# A two-helix minibinder against a cofactor biosynthesis domain

An arginine projects from one loop of this site, bringing a positive charge to a surface rich in proline and glycine. The target is a dinitrogenase iron-molybdenum cofactor biosynthesis domain-containing protein from candidate division MSBL1, and the binder is a 65-residue pair of helices.

Target sequence: MRIAVSADGQRLESQISPVFGRCPFFIVVETEDDEIVEREVLENSAMEQPSGAGTAAVQLVGDKDVDVVISGGIGPKAFSALKQWKIKAFKGEPGPVRYNLDKFLEGELEEVESATGSPGMGRADRK

Starting binder: SEELIALLEDMLDETQFEIGMYYEHYQISKERGYEDYAEQYFRAYLAKRRRYNRIFRAYEAVKNQ

Backbone model:
């Protein structure tokens, strides 16, 4: 199983990112029998795009044959793209990447069934 | 043009979502006593707010042409 975690750094001790599309790194691990057997760091090239970062990030991890994504938050467009790629998404918690991987492997993270989080401030007031 | 306005609106929506996520993680980290995480999330939240304000000014300028 290949798992991508959105991360603010390149190490398993790095903090999970609250966002999927514009996180600076993905830490990708291969697991066998609930043990990490391989890991890779992807610099997220989508991070700097003016728009469409979520969809681009899904393609980046999908091209690495990722089965599962763990992130602090997944926006609507990223979630729709994950479903199209048949990649499952799980809600991460503040803390290290390794902590969130361990919780996932123990079955303690919630699967995302719809986009996570609420809209930010002032969204309705622009129109 | 309407295409540029729609693009800027999409960028505002995305940035506003990110503001919400960084603030949520800041709050959770503070509640759990993870002060270093909370500080990092709060700094990122402020940076996303600054980005939102920059995009909003561009949006207003285009809309008022």
């Amino acid at each position: 199983m290949r798992i991508a975690v959105s991360a603010d750094g390149q190490r398993l001790e790095s903090q999970i990112s609250p966002v999927f599309g514009r996180c600076p790194f993905f830490i990708v691990v291969e697991t066998e029998d609930d043990e990490i057997v391989e890991r890779e760091v992807l610099e997220n090239s989508a991070m700097e795009q003016p728009s469409g970062a979520g969809t681009a990030a899904v393609q980046l991890v999908g091209d690495k044959d990722v089965d599962v994504v763990i992130s602090g938050g997944i926006g609507p467009k990223a979630f729709s793209a994950l479903k199209q790629w048949k990649i499952k998404a799980f809600k991460g918690e503040p803390g290290p990447v390794r902590y969130n991987l361990d919780k996932f492997l123990e079955g303690e993270l919630e699967e995302v069934e719809s986009a996570t989080g609420s809209p930010g401030m002032g969204r309705a007031d622009r129109k | 043009s309407e295409e540029l306005i729609a693009l800027l609106e999409d960028m505002l929506d995305e940035t506003q979502f990110e503001i919400g996520m960084y603030y949520e993680h800041y709050q959770i980290s503070k509640e759990r006593g993870y002060e270093d995480y909370a500080e990092q999330y709060f700094r990122a939240y402020l940076a996303k707010r600054r980005r939102y304000n920059r995009i909003f000014r561009a949006y207003e300028a285009v809309k008022n042409q």

All structures here are predictions, and every change in binding is a computer model's estimate, with nothing measured. Each variant is made from, and compared with, the best design so far, called the parent. Mutations are always in the binder.

## The charged rim and the second helix

Asp36Glu and Ala61Glu alter two positions on the second helix, neither in steady contact with the target. Predicted affinity is essentially unchanged, and the parent stays. Neither glutamate finds a partner, which probably explains the indifference.

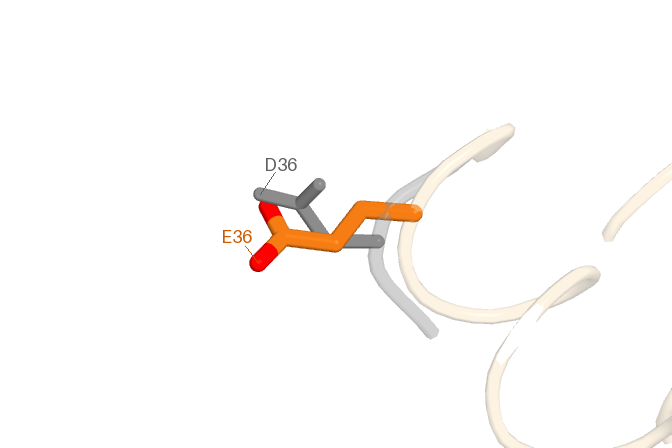
Asp36Glu, with no target residue near enough to draw; close-ups show old side chains in gray, new ones in orange and the target in blue. Each close-up shows one of several predicted models, with close polar atoms joined by dashes; the description keeps to bonds found in a majority of the models.

Glu14Ser and Arg32Val replace residues that form salt bridges with the target's Arg22 and Glu93, respectively. Predicted affinity falls sharply, and the model can no longer place the binder reliably. The two ion pairs may hold the first helix in register, though their separate contributions are unknown.

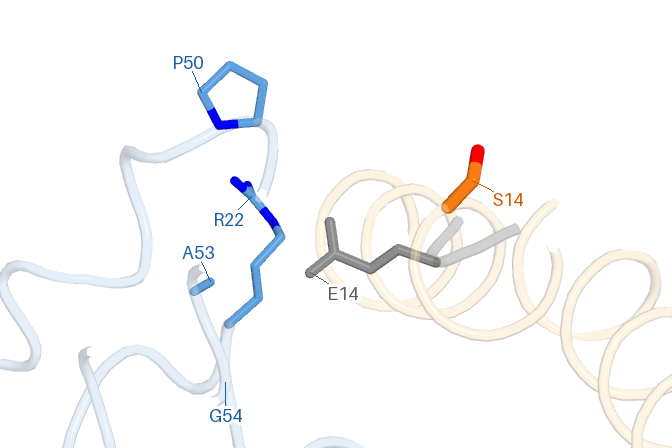
Glu14Ser beside the target's Arg22, Pro50, Ala53 and Gly54.

Glu14Gln and Arg32Met change the same two bridging residues to long, neutral ones. This variant is inferior by the score. Gln14 only grazes the target's Arg22, Met32 has no lasting contact, and the binder's Met21 leaves the target's Gly73. Length alone apparently cannot stand in for the charges.

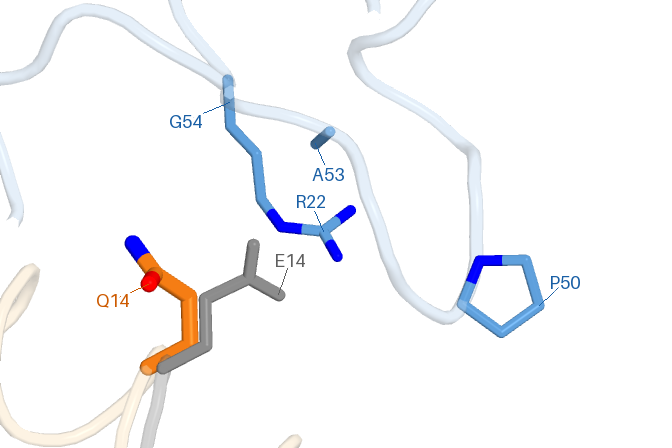
Glu14Gln with target residues Arg22, Pro50, Ala53 and Gly54.

Tyr41Glu comes with Tyr59Arg. Tyr41 lies against the target's Gln15 and Pro18 and hydrogen-bonds to the backbone of its Ile16, while Tyr59 is free of the target. Predicted affinity falls. Glu41 makes a hydrogen bond to Gln15 and Arg59 engages nothing, so the lost ring packing is the likelier cause.

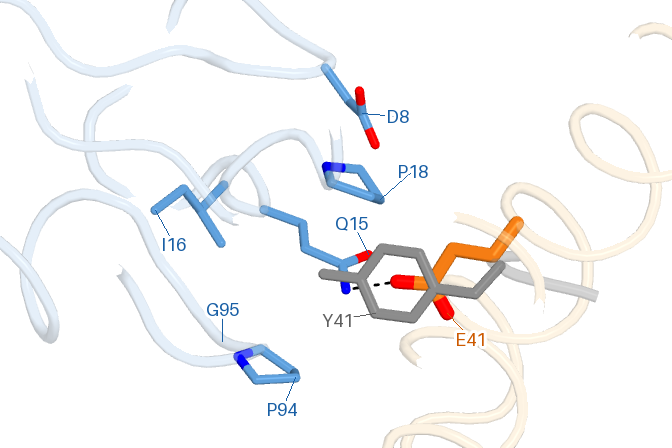
Tyr41Glu near the target's Gln15, Ile16 and Pro18.

## Along the first helix

Phe17Thr and Glu24Val replace a ring resting on the target's Gly73, Ile74, Gly75 and Thr116, and an acid paired with its Lys91. The variant is far inferior by the score, with no dependable binding mode. Threonine is probably too small to cover that patch, but the missing salt bridge could matter as well.

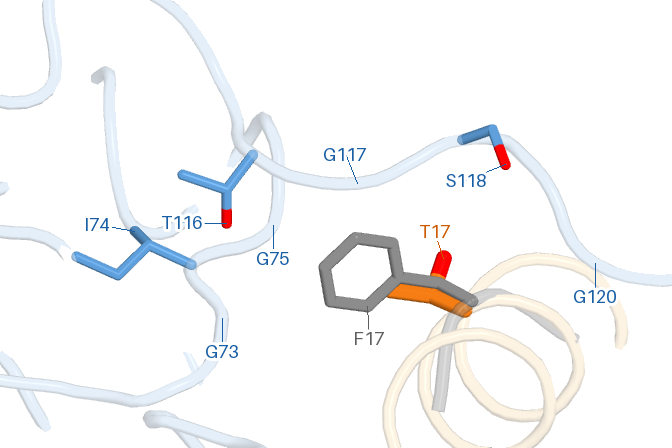
Phe17Thr, overlaid on the parent's pose, with the target's Gly73, Ile74, Gly75 and Thr116.

In the variant with Asp13Asn and Tyr45Met, the aspartate being replaced bridges to the target's Arg123 and Arg126, and the tyrosine has no steady partner. Predicted affinity falls. Neither new residue holds a contact. Losing the charge may be costly in this parent, although Tyr45 could also be supporting the binder's fold.

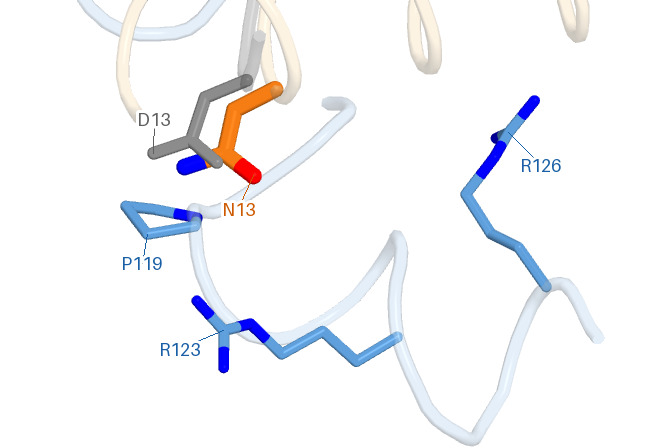
Asp13Asn with the target's Pro119, Arg123 and Arg126.

Glu18Lys reverses the charge of a residue that touches the target's Val19 and pairs with its Arg22, while Ser29Leu enlarges one that just brushes its Pro94. Predicted affinity falls steeply, and the docking becomes uncertain. Repulsion between lysine and Arg22 is a natural explanation, though crowding by the leucine cannot be excluded.

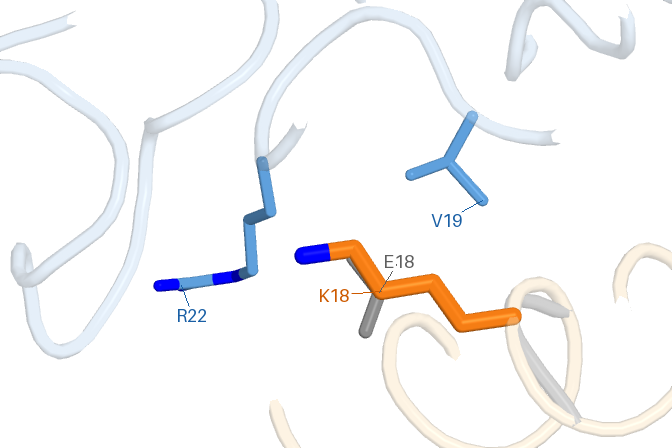
Glu18Lys, overlaid on the parent's pose, beside the target's Val19 and Arg22.

## The patch around the target's Pro18

Tyr22Phe and His25Phe alter neighboring rings. Tyr22 sits on the target's Pro18 and Val19, and His25 on its Pro18, Gly72 and Pro94. The variant is superior by the score and becomes the parent. Phe22 keeps the same partners and Phe25 adds the target's Ile16 and Glu93, although the binder's Tyr41 gives up its backbone hydrogen bond. Proline offers a good nonpolar face to an aromatic ring, and less polar rings are probably cheaper to bury here; the two mutations share the credit.

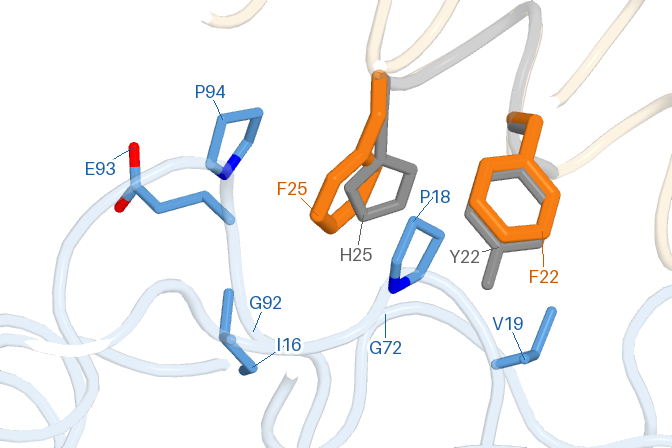
His25Phe and Tyr22Phe with the target's Ile16, Pro18, Val19, Gly72, Glu93 and Pro94.

Met21Phe is paired with Arg49Met. In this parent Met21 touches the target's Pro18, Val19, Gly73 and Thr116, and Arg49 has no stable contact. Predicted affinity rises, and both mutations are carried forward. Phe21 extends onto the target's Ile74 and Gly75, while the binder's Phe17 moves from that stretch to the target's Pro76. Met49 meets the target's Met121 and Gly122, and the binder's Gln16 and Ile19 engage its Gly120. The gain could come from a flat ring covering exposed glycine backbone, from the new hold on the target's C-terminal tail, or from both.

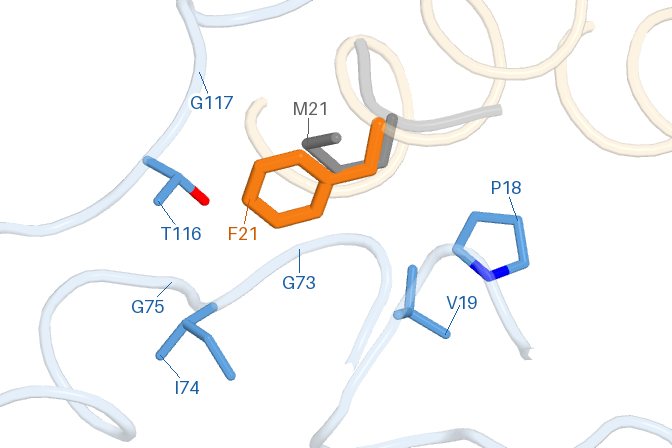
Met21Phe with the target's Pro18, Val19, Gly73, Ile74, Gly75 and Thr116.

## The target's tail and the flanking contacts

Glu9Gln and Asp13Gln neutralize two residues that meet the target's Arg126, Glu9 through a hydrogen bond involving backbone and Asp13 through a salt bridge. The score is level with the parent's, so the mutations are not kept. Gln9 is disengaged and Gln13 skims the target's Pro76 and Lys77. Several tail contacts vanish, while the binder's Phe17 picks up the target's Pro119. Charge at position 13 thus seems dispensable in this parent, whatever it offered earlier.

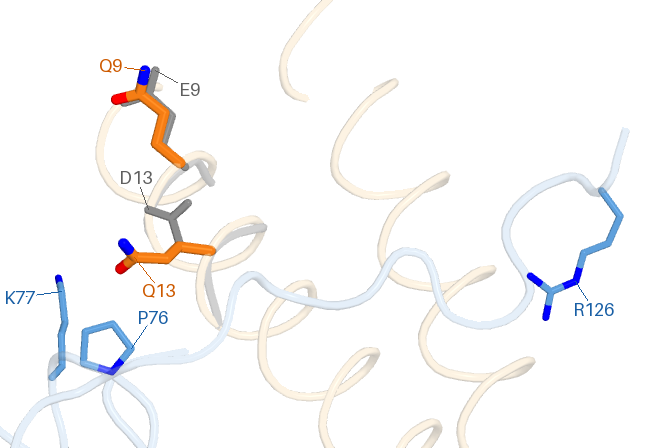
Asp13Gln and Glu9Gln with the target's Pro76, Lys77 and Arg126.

Glu18Asp shortens an acid that contacts the target's Val19 and Arg22, and Tyr37Leu replaces a ring that touches and hydrogen-bonds to its Gln15. Predicted affinity holds steady, and the parent is retained. Asp18 keeps Val19 without the salt bridge, and Leu37 keeps Gln15 without the hydrogen bond. Neither bond looks essential, which suggests that the earlier Glu18Lys variant suffered from more than a missing ion pair.

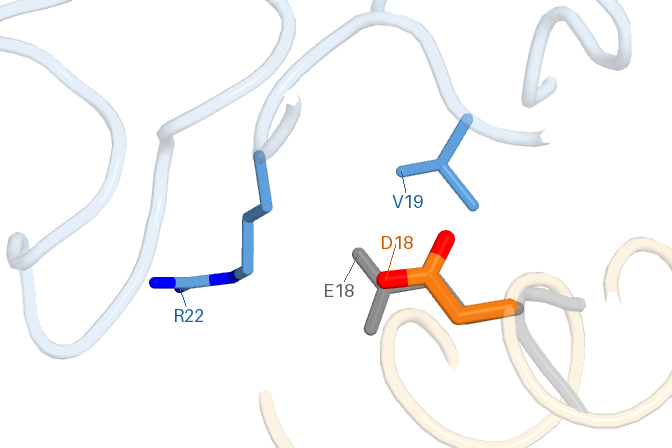
Glu18Asp beside the target's Val19 and Arg22.

Tyr45Leu and Tyr52Glu exchange two rings facing the tail. Tyr45 now rests on the target's Met121, and Tyr52 lightly touches its Gly122, Arg123 and Arg126. By the score this variant is far inferior, and its placement is unreliable. Such modest contacts hardly explain so large a loss; the tyrosines may also help the binder's helices pack together.

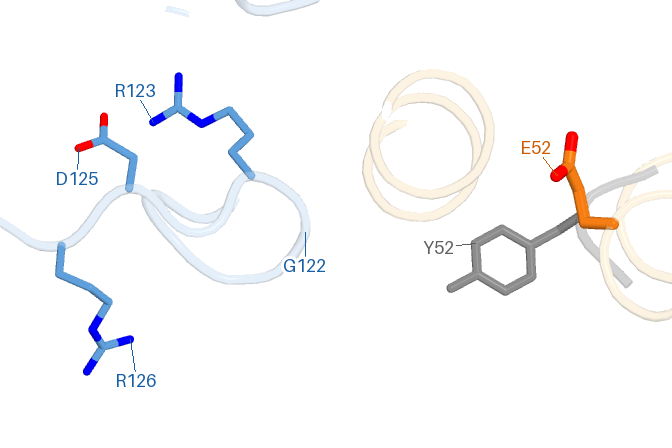
Tyr52Glu with the target's Gly122, Arg123, Asp125 and Arg126.

## The central rings and their surroundings

Phe21Asp and Phe25Met change the rings that share the target's Pro18, with Phe21 stretching to its Gly73–Gly75 segment and Phe25 to its Pro94. Predicted affinity falls a long way, and no convincing complex emerges. Aspartate would bury a charge against a largely nonpolar surface, probably the greater of the two penalties.

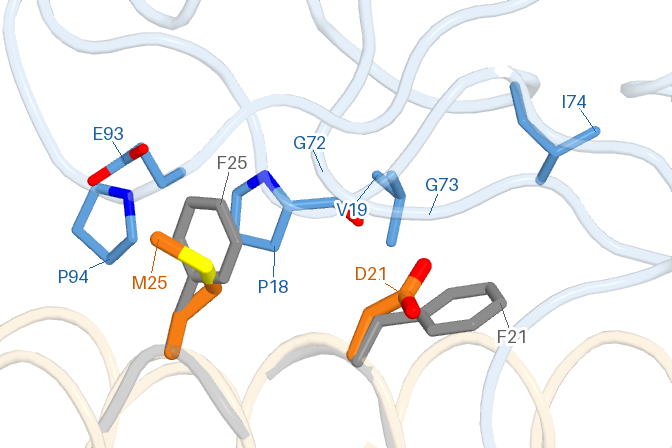
Phe21Asp and Phe25Met, overlaid on the parent's pose, with the target's Pro18, Val19, Gly73 and Pro94.

Glu14Gln returns alongside Phe25Ser, altering the salt bridge to the target's Arg22 and the ring between its Pro18 and Pro94. The variant is inferior by a wide margin in the score, and the model settles on no trustworthy arrangement. Serine would leave the prolines uncovered, plausibly compounding the loss of the charge.

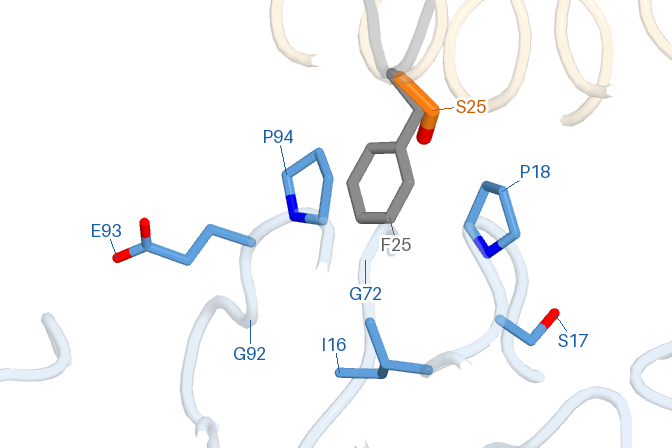
Phe25Ser, overlaid on the parent's pose, with the target's Ile16, Pro18, Gly72 and Pro94.

Ile28Trp and Met49Leu involve one residue touching the target's Pro94 and another touching its Met121 and Gly122. Predicted affinity falls heavily. Trp28 reaches the target's Lys91 and Glu93 as well as Pro94, but Leu49 lets go of the tail, and the binder's Glu9, Gln16 and Ile19 lose tail contacts too. The branched leucine may lack methionine's reach, or the bulky tryptophan may shift the helix.

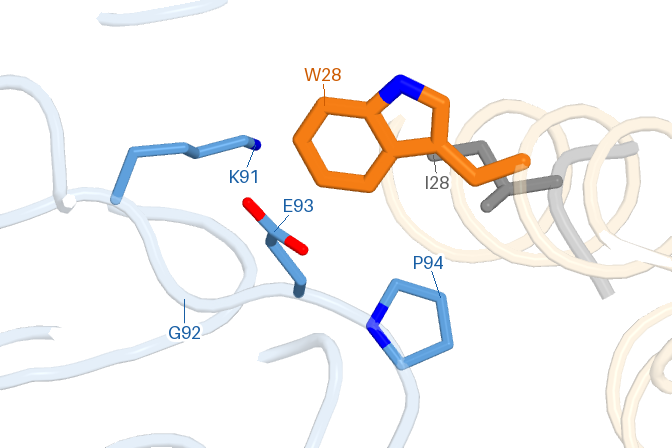
Ile28Trp with the target's Lys91, Gly92, Glu93 and Pro94.

Lys48Gln and Tyr52Gly replace residues with only glancing contacts, Lys48 to the target's Arg22 and Tyr52 to its tail. The score marks this variant as inferior. Neither replacement engages the target, and the binder's Met49 loses the target's Gly122, although its Glu14 gains the target's Ser51 and Gly52. Glycine may loosen the second helix, and the result again fits a supporting role for Tyr52.

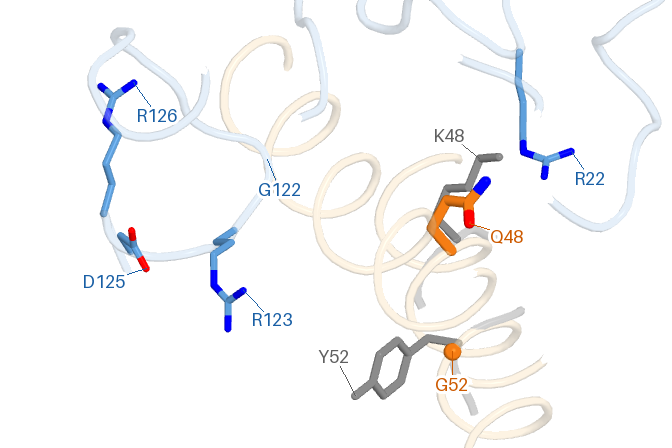
Tyr52Gly and Lys48Gln with the target's Arg22, Gly122, Arg123 and Arg126.

Phe22Ile and Phe25Met put aliphatic chains in place of rings covering the target's Ile16, Pro18, Val19 and Pro94, among other residues. Predicted affinity falls. Ile22 loses Val19, Met25 loses Ile16, and some tail contacts disappear, while the binder's Tyr37 and Tyr41 gain the target's Pro94. Hydrophobicity alone seems to cover this surface less well than aromatic rings do.

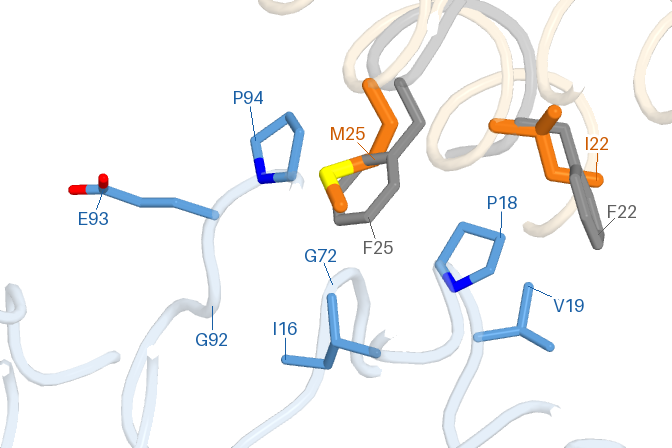
Phe25Met and Phe22Ile with the target's Ile16, Pro18, Val19 and Pro94.

## What the site asks of a binder

The best design carries Met21Phe, Tyr22Phe, His25Phe and Arg49Met. It is far superior to the start by the score, and its interface is predicted with confidence.

Best binder: SEELIALLEDMLDETQFEIGFFYEFYQISKERGYEDYAEQYFRAYLAKMRRYNRIFRAYEAVKNQ

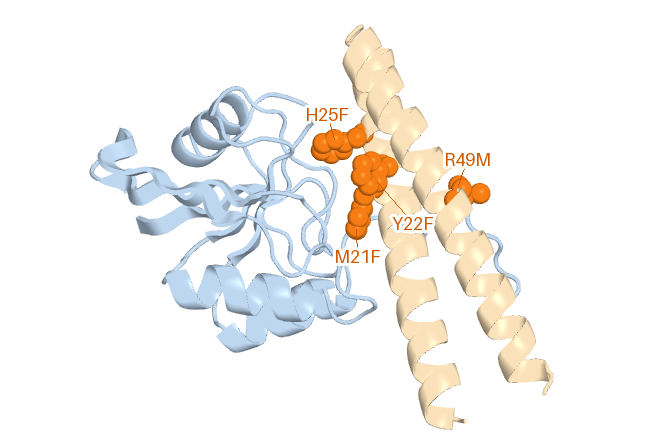
The final complex, with the target in pale blue, the binder in pale orange and side chains that differ from the start as orange spheres.

The predictions favor an aromatic center: phenylalanines at binder positions 21, 22 and 25 around the target's Pro18, spreading to its Val19, Gly72–Gly75 and Pro94, with the binder's Phe17 and Tyr41 alongside. Around this they favor complementary charge, especially binder Glu14 against the target's Arg22, and perhaps Glu24 against its Lys91 and Arg32 against its Glu93. Toward the tail, they favor keeping the binder's Met49, Tyr45 and Tyr52. Because mutations came in pairs, each single assignment remains an inference.

Binder positions 9, 13, 36, 37 and 61 appear tolerant of the changes made in level-scoring variants, and position 18 accepts either acid. The predictions argue against small or charged residues in the aromatic center, a positive charge at position 18 facing the target's Arg22, glycine at position 52, and extra bulk at position 28 combined with a shorter reach at 49.